# Design review: a minibinder for COG2929

Target, COG2929 from uncultured Candidatus Thioglobus sp. (possibly a single domain): MDNFEYDIEKSQANKVKHSLDFEQAKLLWDDAYVIELSSKQTQGKDRFLLLGKIKHRHYTAIITYRGTNIRIISVRSSRKNEVKFYESNRFRQEV

Starting binder, 88 residues: QKLKITFEFDDSVLNSDEYVEYIKLRLVVYLLSEGETGNLPPVSDEFLNKFLKENGENLDIDDFEDDEFYDKFIKKFKKHYEEYKEKQ

Predicted starting complex, target first:
Amino acid sequence: MDNFEYDIEKSQANKVKHSLDFEQAKLLWDDAYVIELSSKQTQGKDRFLLLGKIKHRHYTAIITYRGTNIRIISVRSSRKNEVKFYESNRFRQEV
Amino acid sequence: QKLKITFEFDDSVLNSDEYVEYIKLRLVVYLLSEGETGNLPPVSDEFLNKFLKENGENLDIDDFEDDEFYDKFIKKFKKHYEEYKEKQ
């Protein structure tokens, strides 16, 4: 079970800018085809990029882990190349 | 099927800023979107850090939210990557 945290003010600003708040962004973790990219950390800072889909819309999220909690830093509509990579990977899995 | 891709970058040397790691990952996604299916792009942490040092000065995380800025930046990145790839 995932426990989430985030800055309420940033979540509200994200909703204004990208039509998605961070409560709604939790739905990205329900995507069976979500892609997580990360760099191996040498200094204890966890940075992760998620490419996922909620209904028919693609989103790119920045997250980090705080202990066992998932901290959502930002979420936005995916750029064209991010959609391309996500869909290319999903298509490959379905074949 | 959830896909997890981990890149081994030596990020301890060049930055203390959270946005740099985010930018590096988005540049890698760009390369993945341009490359052949199933192959990781030939890219080093050294190349990414050099590119960002020389071309990412004063980058703000909000700059990457701006489409015009992003398009210009990614075009420059593509040019440098093609040069890097030719030397490999």
């Amino acid at each position: 079970m995932d426990n989430f945290e985030y800055d309420i003010e940033k979540s509200q600003a994200n909703k204004v800018k990208h039509s998605l708040d961070f409560e709604q962004a939790k739905l990205l973790w329900d995507d069976a085809y979500v892609i997580e990219l990360s760099s191996k950390q040498t200094q204890g800072k966890d940075r992760f990029l998620l490419l996922g889909k909620i209904k028919h819309r693609h989103y790119t999220a920045i997250i980090t882990y705080r202990g066992t909690n998932i901290r959502i830093i930002s979420v936005r509509s995916s750029r064209k190349n991010e959609v391309k990579f996500y869909e290319s990977n999903r298509f490959r899995q379905e074949v | 099927q959830k896909l997890k891709i981990t890149f081994e970058f030596d990020d301890s040397v060049l930055n203390s800023d959270e946005y740099v790691e985010y930018i590096k990952l988005r540049l890698v996604v760009y390369l993945l979107s341009e490359g052949e299916t199933g192959n990781l792009p030939p890219v080093s942490d050294e190349f990414l850090n050099k590119f960002l040092k020389e071309n990412g000065e004063n980058l703000d995380i909000d700059d990457f939210e701006d489409d015009e800025f992003y398009d210009k930046f990614i075009k420059k990145f593509k040019k440098h990557y093609e040069e890097y790839k030719e030397k490999q």

The site combined a strand edge, a sheet face and a charged rim. In the starting model, the binder's first strand paired with target residues 34 to 40. Its first helix covered the target's Leu37, Leu49, Leu51, Ile62 and Phe85, while binder residues 64 to 70 gathered around target Arg79.

All structures and outcomes here were computed, and none was measured. Each mutant was compared with the baseline, the best design up to that point. Residues belong to the binder unless assigned to the target.

## 1. Positions 3, 21 and 25

With isoleucine in place of Leu3, methionine in place of Glu21 and lysine in place of Leu25, predicted affinity fell sharply. No reliable complex emerged. Leu25 had rested on the target's Leu37 and Leu49, where a charge would plausibly be costly, though the other changes may have contributed.

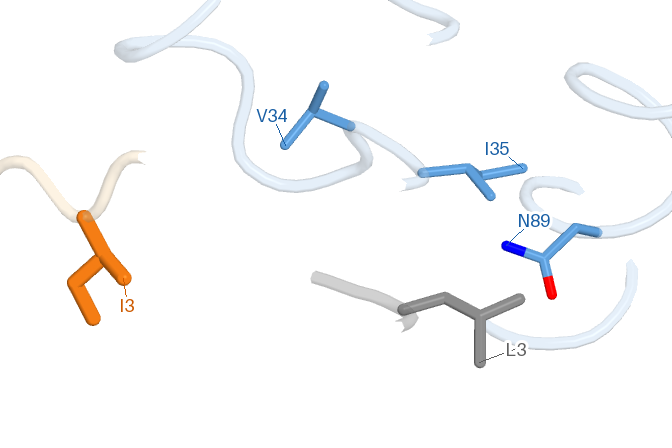
Isoleucine in place of Leu3, overlaid on the earlier pose near target Val34, Ile35 and Asn89 (old side chain gray, new orange, target blue). The close-ups each come from a single predicted structure, whose polar contacts are dashed; the text goes by what most predictions agree on, which may be fewer bonds.

## 2. Positions 7, 25, 30 and 61

Tyrosine in place of Phe7, alanine in place of Leu25, phenylalanine in place of Tyr30 and valine in place of Ile61 ranked far lower. The binder could not be placed with confidence. Alanine may have left a cavity over target Leu37 and Leu49, one possible cause among several.

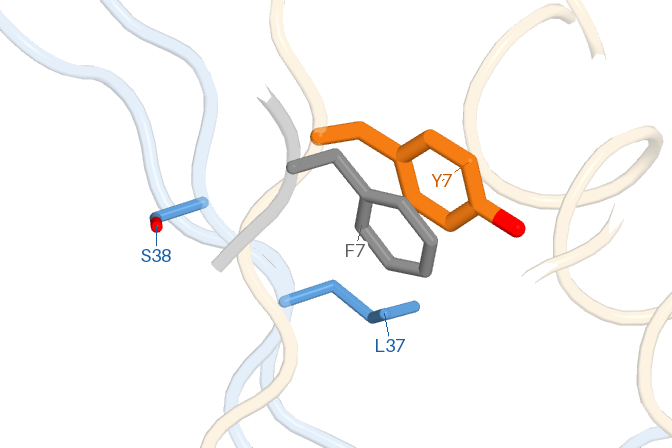
Tyrosine in place of Phe7, beside target Leu37 and Ser38.

## 3. Positions 12, 18 and 37

Glycine in place of Ser12, leucine in place of Glu18 and glutamine in place of Thr37 greatly reduced predicted binding. These loop residues had made little or no target contact, so the old interface did not explain why the pose became uncertain.

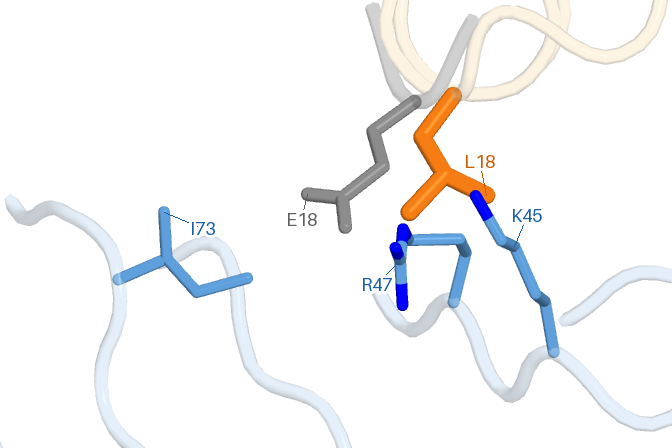
Leucine in place of Glu18, overlaid on the earlier pose near target Lys45, Arg47 and Ile73.

## 4. Positions 2, 21, 22 and 26

Arginine in place of Lys2, aspartate in place of Glu21, leucine in place of Tyr22 and phenylalanine in place of Arg26 ranked higher, becoming the baseline. Arg2 added a hydrogen bond to the target's Trp29 backbone. Asp21 formed a salt bridge with target Arg47, and Leu22 lay against that arginine and target Ile62.

Phe26 kept contact with target Leu49. It gave up a salt bridge to target Glu82 but removed a positive charge near target Arg76 and Arg79. Relieving that repulsion may have helped, although no change was tested alone.

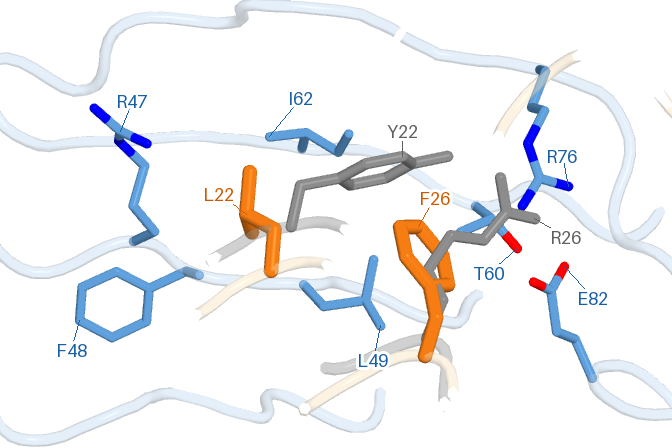
Phenylalanine in place of Arg26 and leucine in place of Tyr22, among target Arg47, Leu49, Ile62, Arg76 and Glu82.

## 5. Positions 3, 26, 65 and 70

Isoleucine in place of Leu3, tyrosine in place of Phe26, phenylalanine in place of Glu65 and asparagine in place of Tyr70 were computed to be strongly unfavorable. Ile3 preserved the strand pairing, but Tyr26 left target Leu49 for Arg79 and Glu82. Phe65 removed an acid from a basic region, and Asn70 lost the hydrogen bond to target Asn81. Any of these could have mattered.

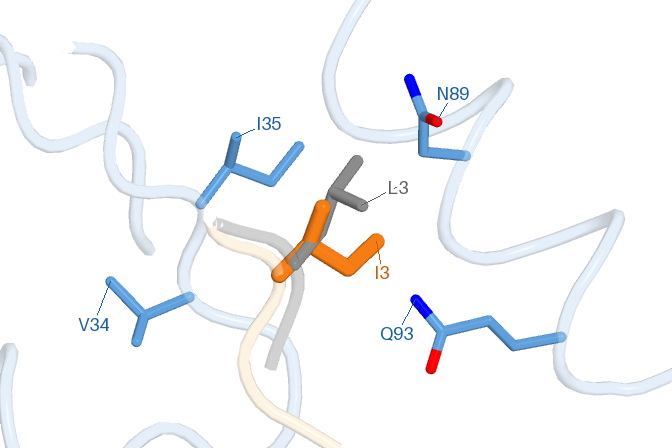
Isoleucine in place of Leu3, with target Val34, Ile35, Asn89 and Gln93.

## 6. Position 67

Tyrosine in place of Asp67 lowered predicted affinity steeply. Aspartate had formed a salt bridge with target Arg79, which a neutral ring cannot do, and the mutant had no dependable pose.

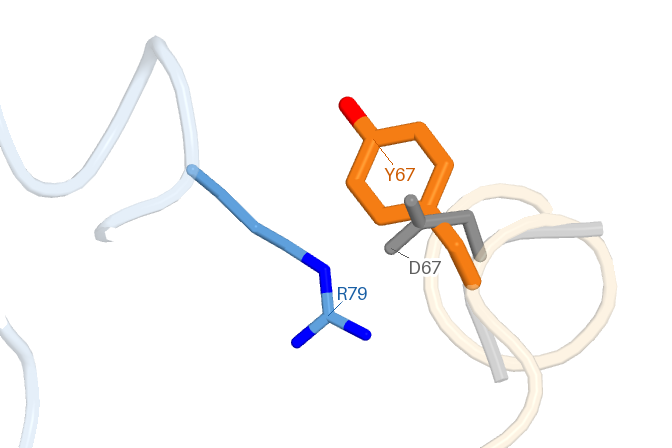
Tyrosine in place of Asp67, overlaid on the earlier pose beside target Arg79.

## 7. Position 25

With aspartate in place of Leu25, the design ranked far lower. Leucine had covered the target's Leu37, Ser38 and Leu49; aspartate yielded no credible complex. Together with the lysine and alanine mutants, this suggested a need for hydrophobic bulk here.

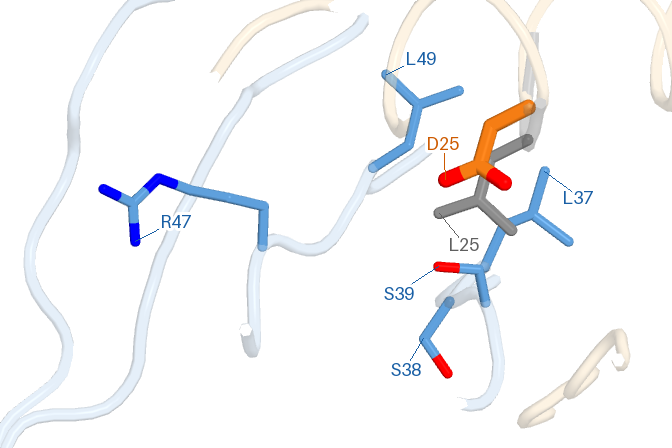
Aspartate in place of Leu25, near target Leu37, Ser38 and Leu49.

## 8. Position 67

Tryptophan in place of Asp67 reduced predicted binding. The ring only grazed target Arg79. As with tyrosine, aromatic surface apparently could not substitute for the charge pair.

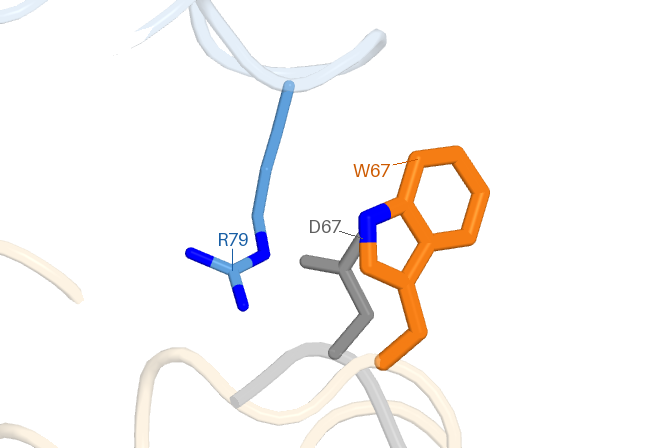
Tryptophan in place of Asp67, beside target Arg79.

## 9. Positions 5, 67 and 84

Predicted affinity rose with leucine in place of Ile5, glutamate in place of Asp67 and tryptophan in place of Tyr84, and all three were carried forward. Leu5 maintained the strand pairing and contact with target Leu37, Glu67 retained the bridge to target Arg79, and Trp84 made no lasting target contact. Elsewhere, Glu65 gained a bridge to target Lys17 but lost its backbone bond to target Arg79. No single change could be credited.

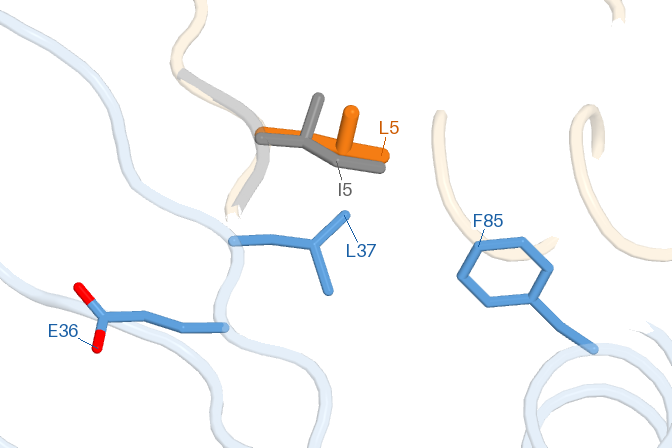
Leucine in place of Ile5, with target Glu36, Leu37 and Phe85.

## 10. Positions 3, 5, 10 and 22

Alanine in place of Leu3, proline in place of Leu5, tyrosine in place of Asp10 and valine in place of Leu22 ranked far lower. The binder shifted, and positions 1, 2, 3 and 5 lost their backbone bonds to the target. Proline lacks the amide hydrogen used in strand pairing, making it a likely contributor.

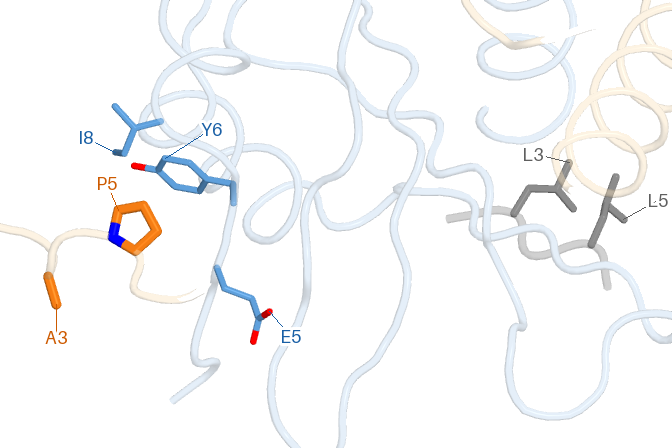
Proline in place of Leu5 and alanine in place of Leu3, with the old binder overlaid on the new pose near target Glu5, Tyr6 and Ile8.

## 11. Position 30

Alanine in place of Tyr30 improved predicted binding and entered the baseline. Both residues only brushed target Asn81. However, Leu22 gained contact with target Leu49, Val29 with target Leu51 and Asp21 with target Ser39, while Asp21's salt bridge and some peripheral contacts disappeared. Removing the ring may have let the helix settle better onto the sheet.

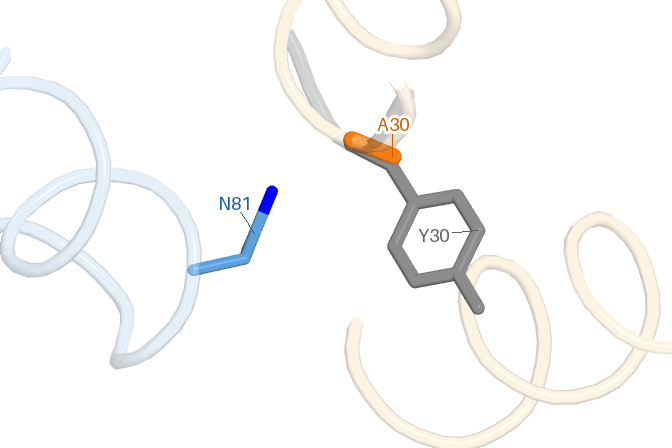
Alanine in place of Tyr30, beside target Asn81.

## 12. Positions 7, 9 and 22

Tyrosine in place of Phe7, histidine in place of Phe9 and serine in place of Leu22 caused a large fall in predicted affinity. Tyr7 kept its backbone bonds, and His9 moved from target Ser39 to Gln41. Small, polar Ser22 lost target Leu49 and scarcely reached Ile62, probably weakening the hydrophobic packing.

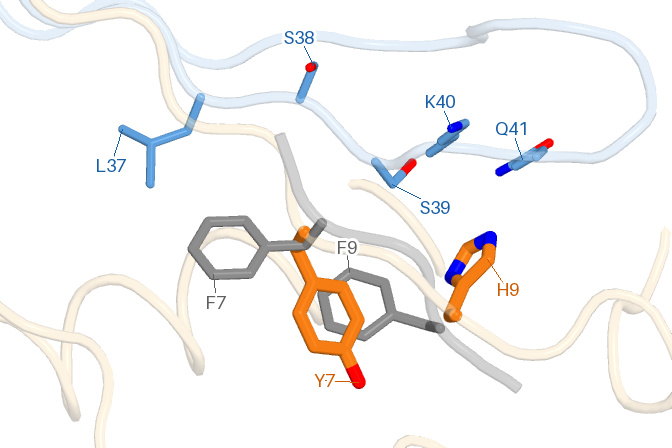
Tyrosine in place of Phe7 and histidine in place of Phe9, along target Leu37 to Gln41.

## 13. Position 1

Methionine in place of Gln1 was computed to be unfavorable. Its backbone bonds to target Ala32 and Gln93 survived, so local contacts offered no explanation, although Glu65 lost a hydrogen bond to target His18.

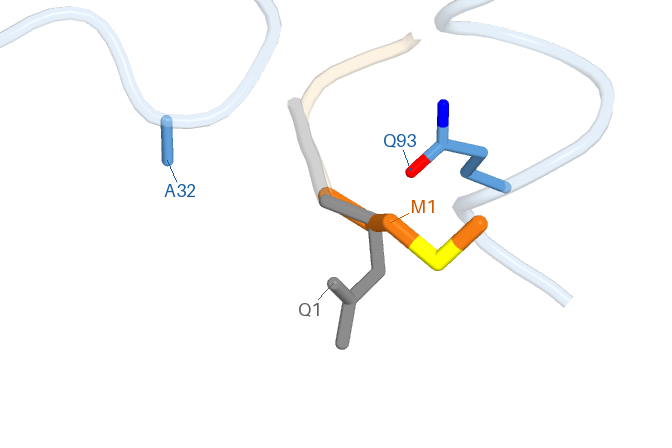
Methionine in place of Gln1, with target Ala32 and Gln93.

## 14. Position 71

Glutamate in place of Asp71 ranked lower. A marginal contact with target Arg79 vanished, and Val29 lost target Leu51 and Phe85. Glu67 regained a bridge to that arginine, but the longer acid at 71 may have disturbed the helix packing indirectly.

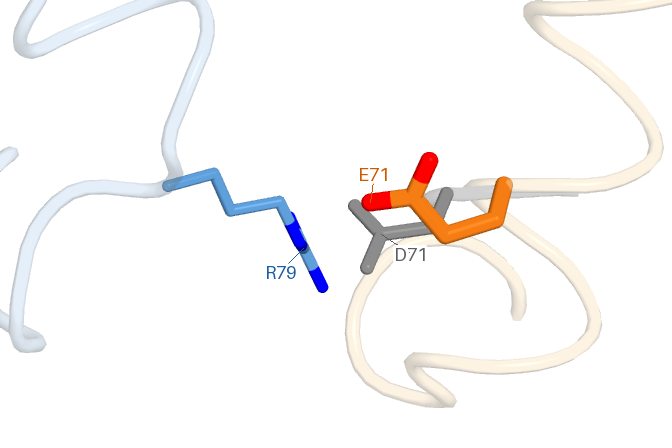
Glutamate in place of Asp71, near target Arg79.

## 15. Position 70

Predicted binding was greatly reduced by lysine in place of Tyr70. Tyrosine had lain against target Arg79 and hydrogen-bonded to target Asn81 and Glu82. Lysine gave no trustworthy pose, perhaps because it lacked the ring and brought positive charge toward the arginine.

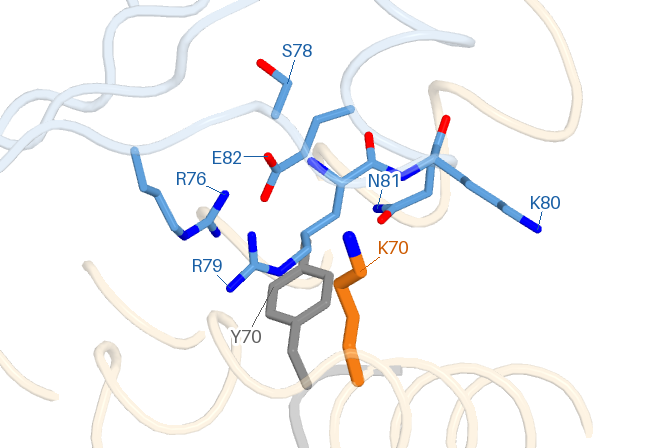
Lysine in place of Tyr70, overlaid on the earlier pose near target Arg79, Asn81 and Glu82.

## 16. Positions 3, 34, 65 and 70

Phenylalanine in place of Leu3, proline in place of Glu34, aspartate in place of Glu65 and glutamate in place of Tyr70 ranked far lower. No convincing complex formed. Proline removed the acid paired with target Lys84 and could have distorted the helix. Tyr70 had now been replaced by neutral, positive and negative residues in low-ranking mutants, hinting that the tyrosine itself mattered.

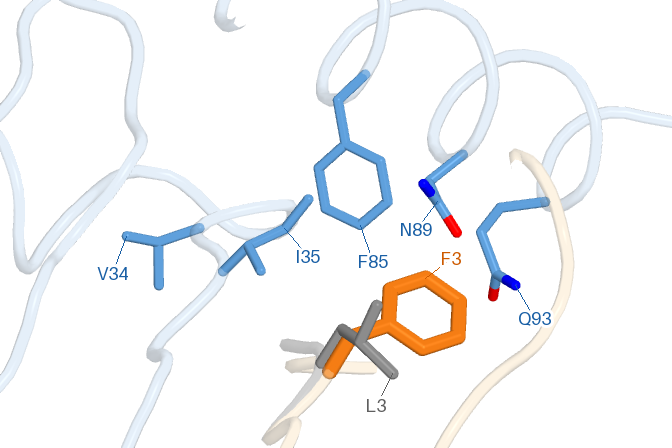
Phenylalanine in place of Leu3, near target Ile35, Phe85 and Asn89.

## 17. Positions 4, 5 and 22

Histidine in place of Lys4, alanine in place of Leu5 and asparagine in place of Leu22 were computed to be highly unfavorable. The pose became unreliable. Lys4 had touched target Glu36, and the leucines had covered target Leu37, Leu49 and Ile62, so lost hydrophobic packing was a plausible cause.

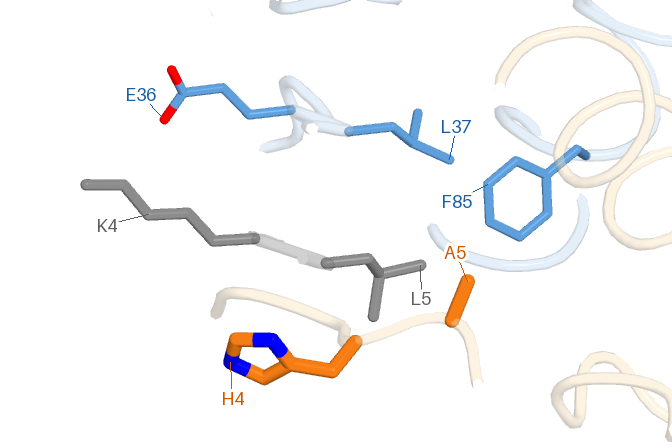
Alanine in place of Leu5 and histidine in place of Lys4, overlaid on the earlier pose near target Glu36, Leu37 and Phe85.

## 18. Positions 18, 19 and 65

With aspartate in place of Glu18, Tyr19 and Glu65, predicted binding was essentially unchanged, and the baseline stood. The salt bridge to target Arg47 passed from position 18 to 19. Asp65 traded a hydrogen bond to target His18 for a bridge to target Lys17. These exchanges seemed to balance.

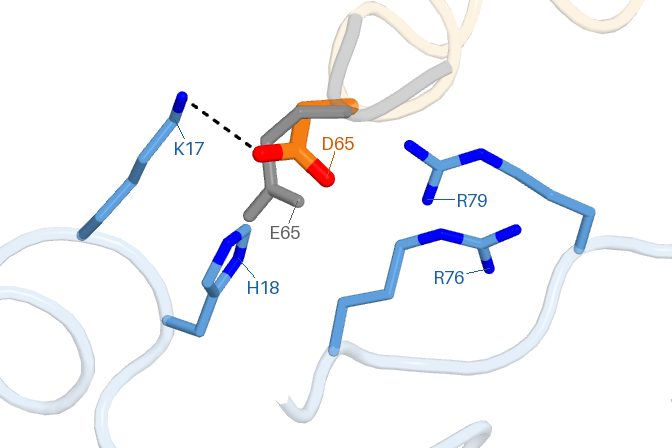
Aspartate in place of Glu65, with target Lys17, His18, Arg76 and Arg79.

## 19. Positions 18, 22, 34 and 65

Arginine in place of Glu18, methionine in place of Leu22, valine in place of Glu34 and aspartate in place of Glu65 lowered predicted affinity. Salt bridges to target Arg47 and Lys84 were lost, Met22 left target Leu49, and Asp65 made only faint contacts. Since Asp65 had been tolerated in the preceding mutant, the other changes were likelier causes.

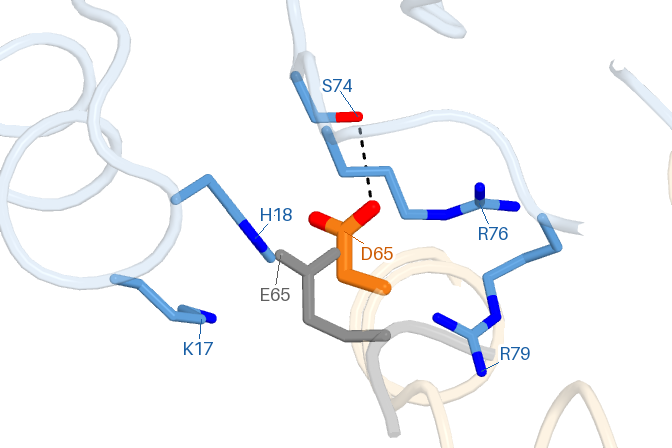
Aspartate in place of Glu65, near target Lys17, His18, Ser74, Arg76 and Arg79.

## The resulting design

Mutant 11 was the best overall: QRLKLTFEFDDSVLNSDEYVDLIKLFLVVALLSEGETGNLPPVSDEFLNKFLKENGENLDIDDFEDEEFYDKFIKKFKKHYEEWKEKQ

It carried Arg2, Leu5, Asp21, Leu22, Phe26, Ala30, Glu67 and Trp84. Its predicted affinity was far above the starting design's, and its interface was modelled with confidence.

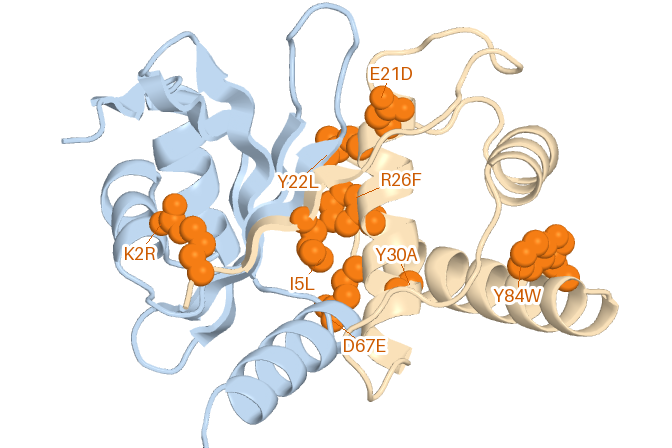
The final complex, with the target pale blue, the binder pale orange and side chains changed from the start as orange spheres.

## What this target wants

The predictions favored an unbroken binder strand, with positions 3, 5 and 7 paired to target residues 34 to 40, and hydrophobic side chains over the sheet. Leu5, Leu22, Leu25, Phe26 and Val29 together covered the target's Leu37, Leu49, Leu51, Ile62 and Phe85. Alanine suited position 30 better than tyrosine.

At the rim, the models favored tyrosine at 70 and an acid at 67, both beside target Arg79. The best design also placed acids near target Arg47 (position 18), Lys84 (34) and Lys17 and His18 (65), though these were never changed alone.

Single changes argued against aspartate at 25, aromatics at 67, lysine at 70 and, less explicably, methionine at 1 and glutamate at 71. Combined changes more tentatively warned against proline in the strand, small or polar residues at 22, and positive charge facing the target's arginines.